A phenylalanine sits in a surface loop of acetoacetate decarboxylase from Actinomycetes, flanked by greasy residues and just ahead of a strand. This patch is the target site for a nanobody, numbered here sequentially along its chain rather than by an antibody scheme. Every structure and every verdict on binding below comes from computation, not experiment.

Target sequence: MSTNYPEPPWRLNGQSYAGIYRFPAALMPRLPAGVVPITLAGHAIAAVMWVDYQRGSVLEYREFLVGVLCRAGRKACLTTVSIWVDDHRSRVGGRALWGIPKEMAKFSFRHGKHAELEMSLGEAGRVTGSFRSGPTLPFSTGLTVRLVQDLNGRYRFTKLRSRCRLTFGRATLVPDVPELGFLAQGRAIAHVGLRDFSALFDV

Starting nanobody: EVQLVESGGGLVQPGGSLRLSCAASGGNLGAFIMGWFRQAPGKEREFVAAIRGSDVITAYADSVKGRFTISADNSKNTAYLQMNSLKPEDTAVYYCAKWRSVTNIDWGQGTLVTVSS

This is the structural model for those sequences.
């Protein structure tokens, strides 16, 4: 069944809440073949993001993702291990274009000084989070991410280039989903809000 | 290659003052953001203050507003953190940071500030 999705690059705008977690490397989720996780003292690094793609984006939808910091050859990258969205075109497009393993979920985001964030898989579980905002920097900063995924048995490298205003604060995450057990055993290192981001995906 | 050298940490009594310096050995501050972060034992590293060198726009954590002042001297490639009315809760290792993109942050080695009777 064919579903129309935009051609790359995707211009995306919105709000995001990110966390960096350290987790035991023994609990490593499945990674693409040949992708080597970056580890130190028996631990690996995960990046966790809640994203609300808003007006001005090629697709407007919500997303929760977990990526693992890794190497593919000599390049430091993230590889997305779990990702859920609430737009079927994003799911089909992300899988077809970039090998990003998107699945469908339901979301409830309440933005603000005390943001409340939820992703639901019904009986299969849910992820809940919160972000209590402190100061937002009044100036824009860049964020560039290299991704590597498996697309039809080959590496697909993708670059995200973005700008945002950083918001510092405190966050919680309760990943009550079986495949996120490794993250539930992790410890948060850092949290930031990525306010009013603008990005090009696949540049 | 950019290196950041922090100085000015030490032991001070509550209510006292310290001035931290962060000298950048390469490049120009103008287009970059300079910031101070701190980490107390057993806690996450937290934001303290930031300044953009080109236009001296500043930001502060709520816990330090009114007591701390960040500044920059572009002729010396140096950022400063003036810390007044210090409290025991300000005890931490203070790290200087320099960035334009959050995926490429230069960090200093840290300078210890201890506020104790």
């Amino acid at each position: 069944m064919s579903t129309n999705y935009p051609e790359p690059p995707w211009r995306l705008n919105g709000q995001s809440y990110a966390g960096i977690y350290r987790f035991p490397a023994a609990l490593m989720p499945r990674l693409p073949a040949g992708v080597v996780p970056i580890t130190l003292a028996g631990h690996a690094i995960a990046a966790v993001m809640w994203v609300d793609y808003q007006r001005g984006s090629v697709l407007e939808y919500r997303e929760f993702l977990v990526g693992v910091l890794c190497r593919a050859g000599r390049k430091a990258c993230l590889t997305t291990v779990s990702i859920w969205v609430d737009d079927h075109r994003s799911r089909v497009g992300g899988r077809a274009l970039w090998g990003i393993p998107k699945e469908m979920a339901k979301f409830s985001f309440r933005h603000g000084k005390h943001a409340e964030l939820e992703m639901s898989l019904g009986e299969a579980g849910r992820v809940t989070g919160s972000f209590r905002s402190g100061p937002t920097l009044p100036f824009s900063t860049g964020l560039t991410v290299r991704l590597v995924q498996d697309l039809n048995g080959r590496y697909r490298f993708t670059k995200l280039r973005s700008r945002c205003r950083l918001t510092f604060g405190r966050a919680t995450l309760v990943p009550d989903v079986p495949e996120l057990g490794f993250l539930a055993q992790g410890r948060a290192i850092a949290h930031v809000g990525l306010r009013d981001f603008s990005a090009l995906f696949d540049v | 290659e950019v290196q950041l050298v922090e100085s000015g940490g030490g032991l001070v009594q509550p209510g006292g003052s310290l001035r931290l310096s962060c000298a950048a050995s390469g490049g120009n501050l103008g287009a970059f953001i300079m910031g101070w972060f701190r980490q107390a034992p057993g806690k996450e590293r937290e934001f303290v203050a930031a300044i953009r060198g080109s236009d001296v726009i500043t930001a502060y954590a709520d816990s330090v507003k009114g007591r701390f002042t960040i500044s920059a001297d572009n002729s010396k490639n140096t950022a400063y953190l003036q810390m007044n009315s210090l409290k025991p809760e300000d005890t931490a290792v203070y790290y200087c940071a320099k960035w334009r993109s959050v995926t490429n942050i230069d960090w200093g080695q840290g300078t210890l500030v201890t506020v104790s009777s």

At the start, the binder's Ile33, Arg52 and Ile57 gather around that phenylalanine, the target's Phe139. Framework residues Phe37 and Phe47 cover the target's Phe168, while CDR3 runs along the strand from Thr141 to Thr144. Each candidate makes substitutions in the baseline, the best binder up to that point.

## Candidate 1: position 102

The binder's Val102, in CDR3, forms a backbone hydrogen bond with the target's Gly142 and rests against Leu143 and Leu166. With isoleucine in place of Val102, would the nanobody be expected to bind less well?

No, it is predicted to bind better, and becomes the baseline. Ile102 keeps the same partners, so its extra carbon probably just fills the space by the target's leucines more fully.

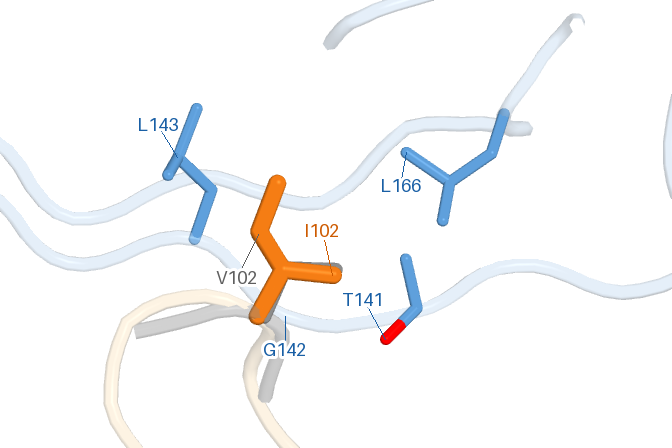
Isoleucine (new, orange) in place of Val102 (old, gray), with the target's Thr141, Gly142, Leu143 and Leu166 in blue. Here and below, any dashes link polar atoms that lie close in one sampled model; the text goes by what most predictions agree on, which may be fewer bonds.

## Candidate 2: positions 52 and 101

Arg52, in CDR2, lies against the target's Phe139, and Ser101, in CDR3, touches Gly142 and hydrogen-bonds to its backbone. Can you tell whether glycine in place of Arg52, with alanine in place of Ser101, improves predicted affinity?

Predicted affinity drops sharply, and no reliable pose emerges. Glycine has no side chain to lay on the ring and alanine has no hydroxyl, so either loss could be responsible.

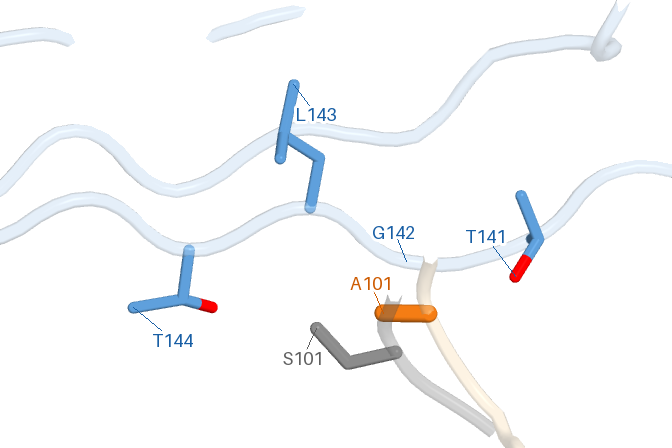
Alanine in place of Ser101, overlaid on the baseline pose near the target's Thr141 to Thr144.

## Candidate 3: positions 50 and 102

Ala50, in CDR2, only grazes the target's Leu137 and Phe139, while Ile102 pairs with Gly142 and meets Leu143 and Leu166. What is the computed effect of proline in place of Ala50 and phenylalanine in place of Ile102?

Computed affinity falls steeply, and the binder's placement becomes uncertain. Proline may distort the binder's own strand, or the aromatic ring may be too bulky for the space at 102.

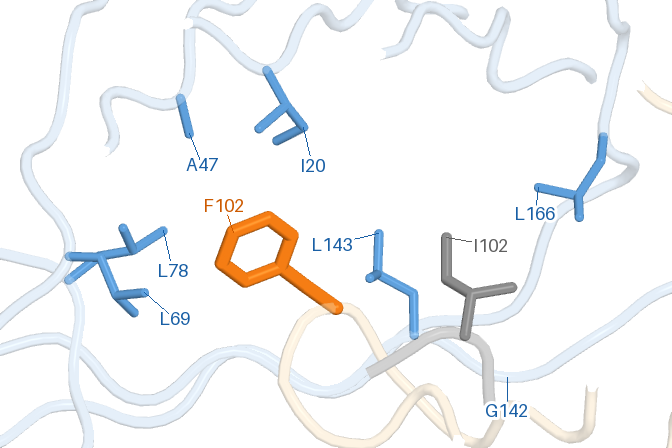
Phenylalanine in place of Ile102, overlaid on the baseline pose near the target's Gly142, Leu143 and Leu166.

## Candidate 4: positions 100 and 103

In CDR3, Arg100 uses its backbone to hydrogen-bond with the target's Thr141 and Gly142, and Thr103 bonds to the backbone of Thr144. Does tryptophan in place of Arg100, with asparagine in place of Thr103, strengthen modelled binding?

Yes, modelled binding strengthens, and this becomes the baseline. Trp100 keeps the Gly142 bond, gives up the Thr141 bond and lies against the target's Arg163. Asn103 keeps its hydrogen bond and also nestles against Thr144. Elsewhere, the binder's Ala50 settles onto Phe139 and Trp99 onto Leu137, while Ala59 leaves Leu137. An indole plausibly suits Arg163 better than another positive charge does, though the substitutions cannot be separated here.

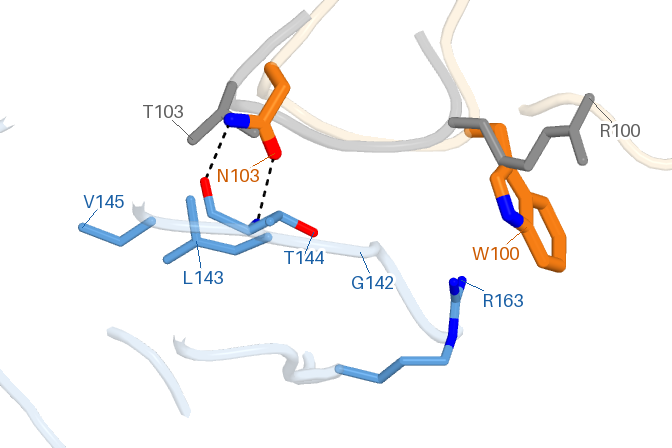
Tryptophan in place of Arg100 and asparagine in place of Thr103, with the target's Gly142, Thr144 and Arg163.

## Candidate 5: positions 102, 104 and 105

Ile102 now touches the target's Thr141 as well as Leu143 and Leu166, whereas its CDR3 neighbours Asn104 and Ile105 make no lasting contact. With leucine in place of Ile102, aspartate in place of Asn104 and leucine in place of Ile105, is predicted binding going to be worse?

No, it is predicted to be better, and all three substitutions enter the baseline. Leu102 keeps Thr141, Leu166 and the Gly142 backbone bond but loses Leu143. Asp104 and Leu105 stay off the target. These contacts do not explain the gain.

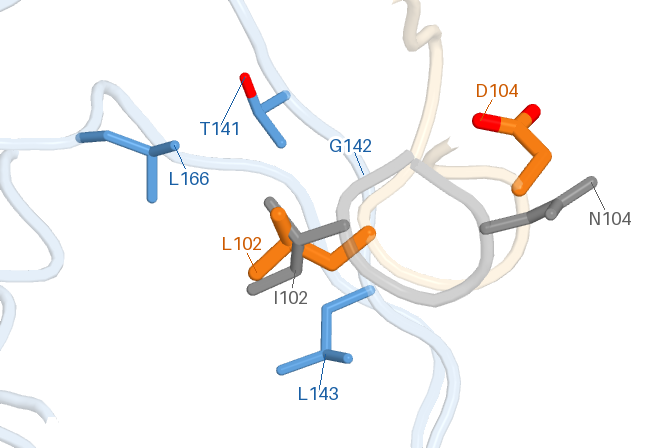
Leucine in place of Ile102 and aspartate in place of Asn104, with the target's Thr141, Gly142, Leu143 and Leu166.

## Candidate 6: positions 33, 100 and 103

Ile33, in CDR1, touches the target's Phe139, Trp100 meets Gly142 and Arg163, and Asn103 holds Thr144. Would proline in place of Ile33, arginine in place of Trp100 and threonine in place of Asn103 be expected to bind less well?

Yes, far less well by prediction, with no dependable pose. Two substitutions undo candidate 4, and proline may additionally disturb the backbone beside Phe139.

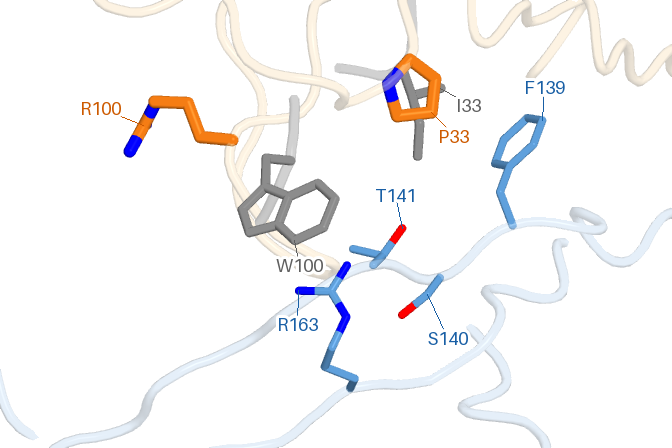
Proline in place of Ile33 and arginine in place of Trp100, overlaid on the baseline pose near the target's Phe139 and Arg163.

## Candidate 7: positions 52, 102 and 103

Arg52 rests on the target's Phe139, Leu102 meets Thr141, Gly142 and Leu166, and Asn103 bonds to Thr144. Does predicted affinity improve with methionine in place of Arg52, tryptophan in place of Leu102 and glutamine in place of Asn103?

No, predicted affinity drops a long way, and the nanobody docks differently. Met52 lands on the target's Ile20 and Ile45, Trp102 merely brushes Ile189, Ala190 and His191, and Gln103 finds no stable partner. Tryptophan may be too large for the original fit, but any of the three could contribute.

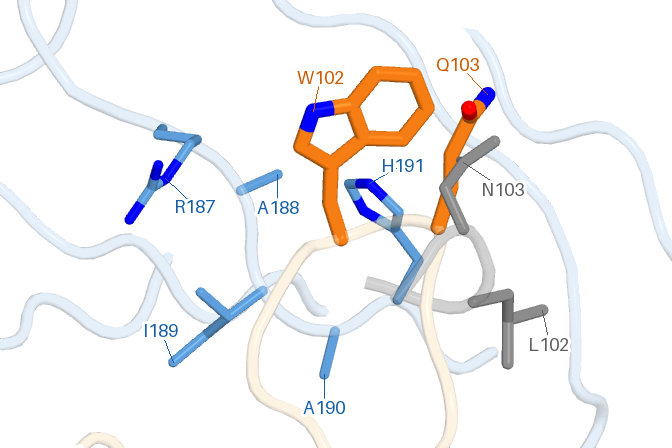
Tryptophan in place of Leu102 and glutamine in place of Asn103, with the baseline overlaid on the new pose near the target's Arg187 to His191.

## Candidate 8: positions 57 and 100

Ile57, in CDR2, covers the target's Pro138 and Phe139, and Trp100 pairs with Gly142 and leans on Arg163. How do valine in place of Ile57 and arginine in place of Trp100 affect computed affinity?

Computed affinity decreases greatly, leaving no trustworthy pose. Valine offers the loop less surface, and arginine puts like charge near Arg163. The starting design docks with Arg100, however, so repulsion is probably only part of the story.

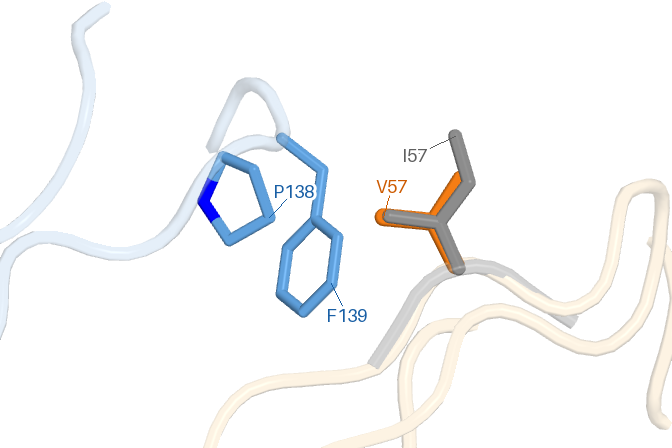
Valine in place of Ile57, overlaid on the baseline pose beside the target's Pro138 and Phe139.

## Candidate 9: positions 52, 59 and 102

In CDR2, Arg52 touches the target's Phe139 and Ala59 now touches Pro138, while Leu102 sits by Thr141, Gly142 and Leu166. Do glutamine in place of Arg52, threonine in place of Ala59 and isoleucine in place of Leu102 strengthen modelled binding?

No, modelled binding gets much weaker, and the pose is unresolved. Earlier baselines accommodate Ile102, so suspicion falls mainly on the CDR2 substitutions facing the target's loop.

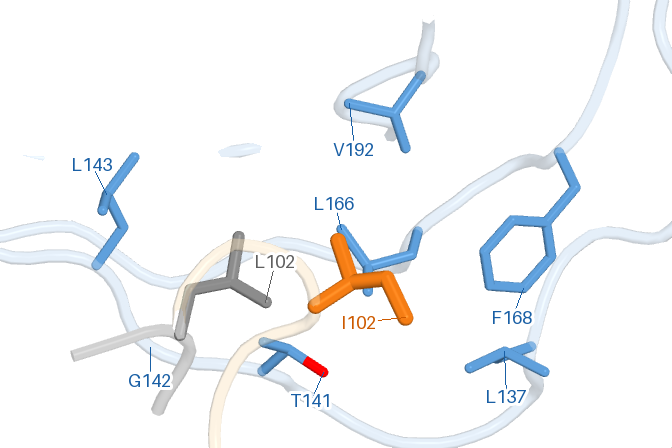
Isoleucine in place of Leu102, overlaid on the baseline pose near the target's Thr141, Gly142, Leu143 and Leu166.

## Candidate 10: positions 58 and 101

Thr58, in CDR2, scarcely reaches the target's Pro138, and Ser101 hydrogen-bonds to the Gly142 backbone. With histidine in place of Thr58 and arginine in place of Ser101, is predicted binding going to be worse?

Yes, the prediction is much worse, with no clear docking position. Arginine replaces a small hydroxyl with a long, charged chain close to the target's strand. That seems the likelier cause, although histidine is not ruled out.

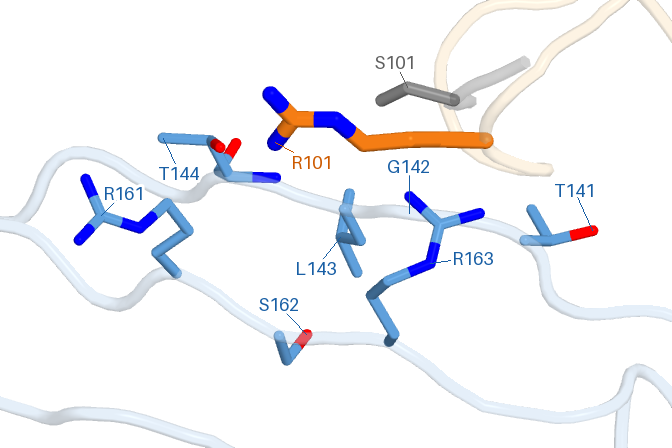
Arginine in place of Ser101, overlaid on the baseline pose near the target's Gly142, Arg161 and Arg163.

## Candidate 11: position 103

Asn103 lies against the target's Thr144 and hydrogen-bonds to its backbone. Would threonine in place of Asn103 be expected to bind less well?

Yes, it is predicted to bind less well. Thr103 still touches Thr144, but the hydrogen bond is gone. Threonine does make that bond in the starting design, so asparagine's longer reach seems to matter in the present CDR3.

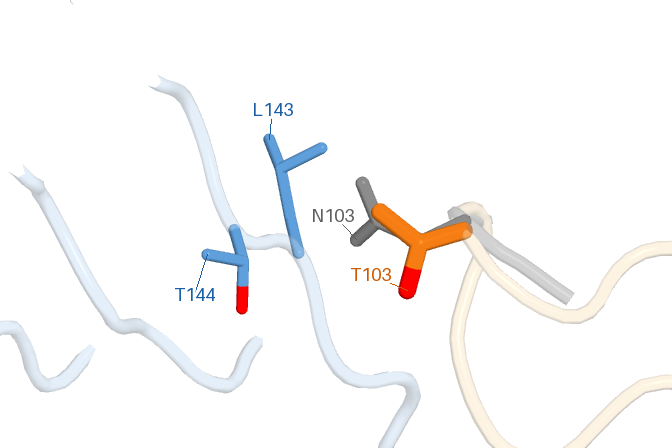
Threonine in place of Asn103, beside the target's Leu143 and Thr144.

## Candidate 12: positions 50 and 102

Ala50 sits against the target's Phe139, and Leu102 against Thr141 and Leu166. Can you tell whether leucine in place of Ala50, with arginine in place of Leu102, improves predicted affinity?

Predicted affinity drops heavily, and no convincing pose is found. Leucine may crowd Phe139, while arginine brings a charge to a spot that suits hydrocarbon.

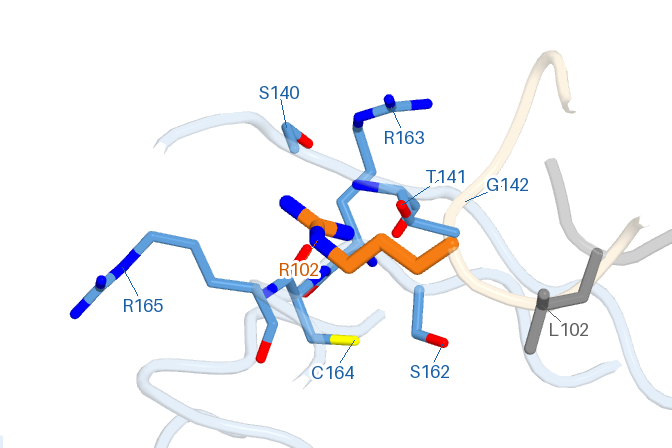
Arginine in place of Leu102, overlaid on the baseline pose near the target's Thr141, Gly142 and Arg163.

## Candidate 13: positions 29 and 58

Leu29, in CDR1, has no persistent contact with the target, and Thr58 only skims Pro138. What is the computed effect of isoleucine in place of Leu29 and alanine in place of Thr58?

Computed affinity increases, and this becomes the baseline. Neither new residue holds the target, and the binder's Ala50 and Trp99 lose their contacts with Phe139 and Leu137, respectively. The contacts offer no explanation, though a subtle shift in the binder's loops is possible.

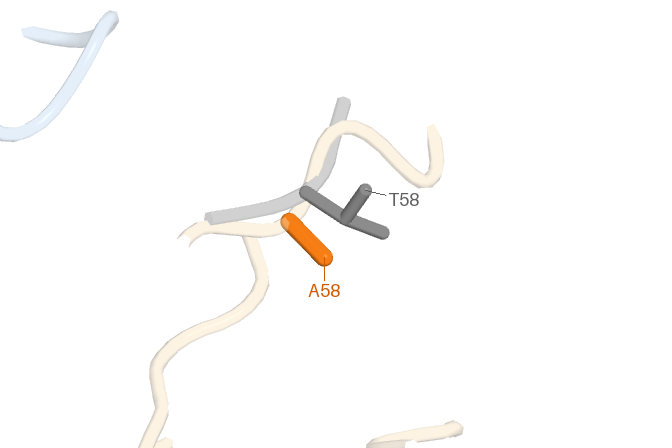
Alanine in place of Thr58, with no target residue near enough to draw.

## Candidate 14: positions 100 and 102

Trp100 and Leu102 both pair with the target's Gly142 backbone, the former also touching Arg163 and the latter Thr141 and Leu166. Does arginine in place of Trp100, with lysine in place of Leu102, strengthen modelled binding?

No, modelled binding is far weaker, and the binder finds no settled position. Positive charges probably fit poorly beside Arg163 and the greasy Leu166.

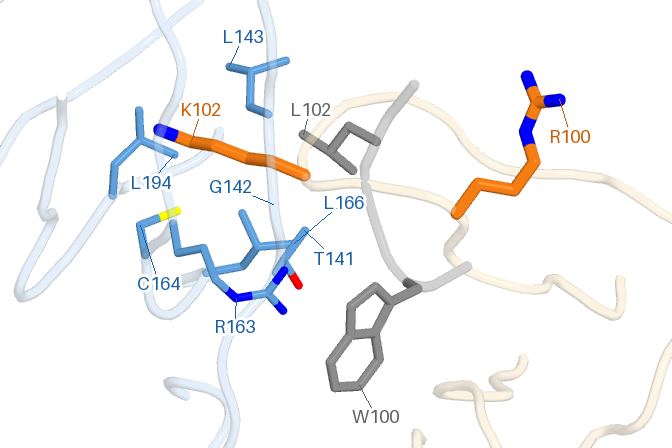
Lysine in place of Leu102 and arginine in place of Trp100, overlaid on the baseline pose near the target's Gly142, Arg163 and Leu166.

## Candidate 15: positions 101 and 103

Ser101 and Asn103 hydrogen-bond to the target's backbone at Gly142 and Thr144, respectively. With arginine in place of Ser101 and serine in place of Asn103, is predicted binding going to be worse?

Yes, it is predicted to be far worse. Arg101 still touches Gly142 but makes no hydrogen bond, and Ser103 loses steady contact with the target. The weakened hold on the strand likely accounts for the drop.

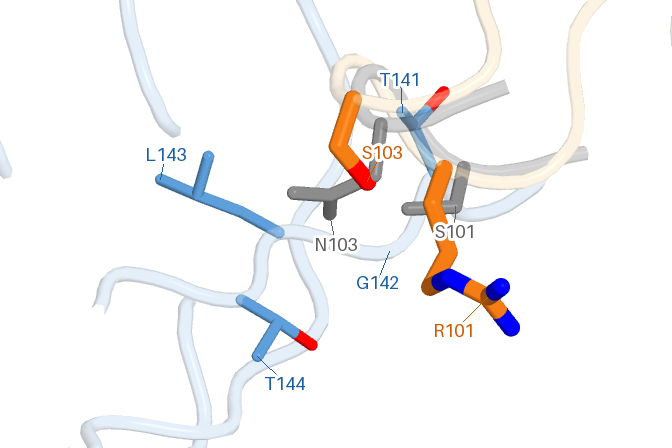
Arginine in place of Ser101 and serine in place of Asn103, along the target's Thr141 to Thr144.

## Candidate 16: position 52

Arg52 lies against the ring of the target's Phe139. Would glutamine in place of Arg52 be expected to bind less well?

Yes, far less well by prediction, and no reliable pose remains. This substitution alone could therefore account for candidate 9. Arginine's flat, positive tip may engage the ring in a way that glutamine, glycine and methionine cannot.

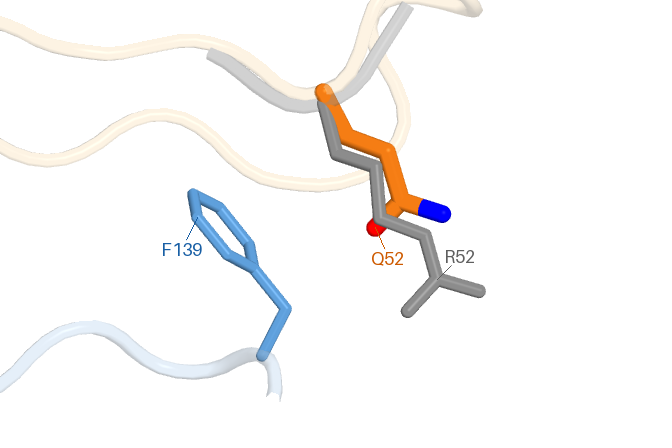
Glutamine in place of Arg52, overlaid on the baseline pose beside the target's Phe139.

## What this target wants

The best design is candidate 13, with a confidently modelled interface and far better predicted binding than the start. It carries forward Ile29, Ala58, Trp100, Leu102, Asn103, Asp104 and Leu105.

Final nanobody: EVQLVESGGGLVQPGGSLRLSCAASGGNIGAFIMGWFRQAPGKEREFVAAIRGSDVIAAYADSVKGRFTISADNSKNTAYLQMNSLKPEDTAVYYCAKWWSLNDLDWGQGTLVTVSS

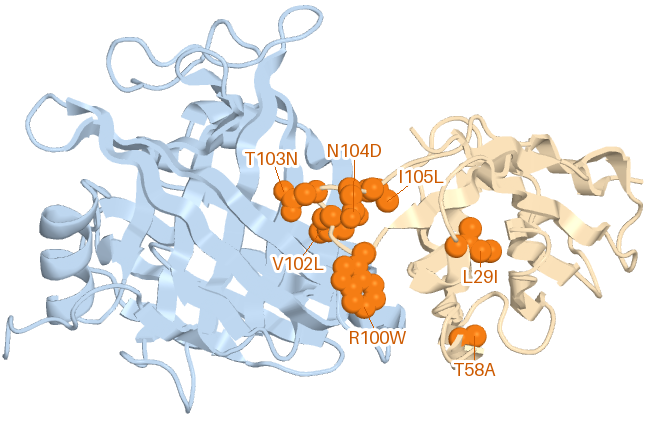
The final complex, with the target pale blue, the binder pale orange and side chains that differ from the start as orange spheres.

Around the target's loop, the predictions favor arginine at binder position 52 against Phe139, with greasy support from Ile33 on the same ring and Ile57 on Pro138. The binder's Phe37 and Phe47, never varied, cover Phe168, and Phe47 also reaches Pro135 and Leu137.

Along the target's strand, they favor a CDR3 that pairs with Gly142 through the backbone at 100 and 102, while Trp99 hydrogen-bonds to Thr141. The preferred side chains are tryptophan at 100 against Arg163, a small hydroxyl at 101 for Gly142, a mid-sized aliphatic at 102 against Leu166, and asparagine at 103 for the Thr144 backbone.

The predictions argue most directly against replacing Arg52 or Asn103, the only positions where a lone substitution does harm. They also disfavor positive charge at 100 to 102, aromatic bulk at 102, proline at 33 or 50, and leucine at 50, though that evidence comes from combined substitutions.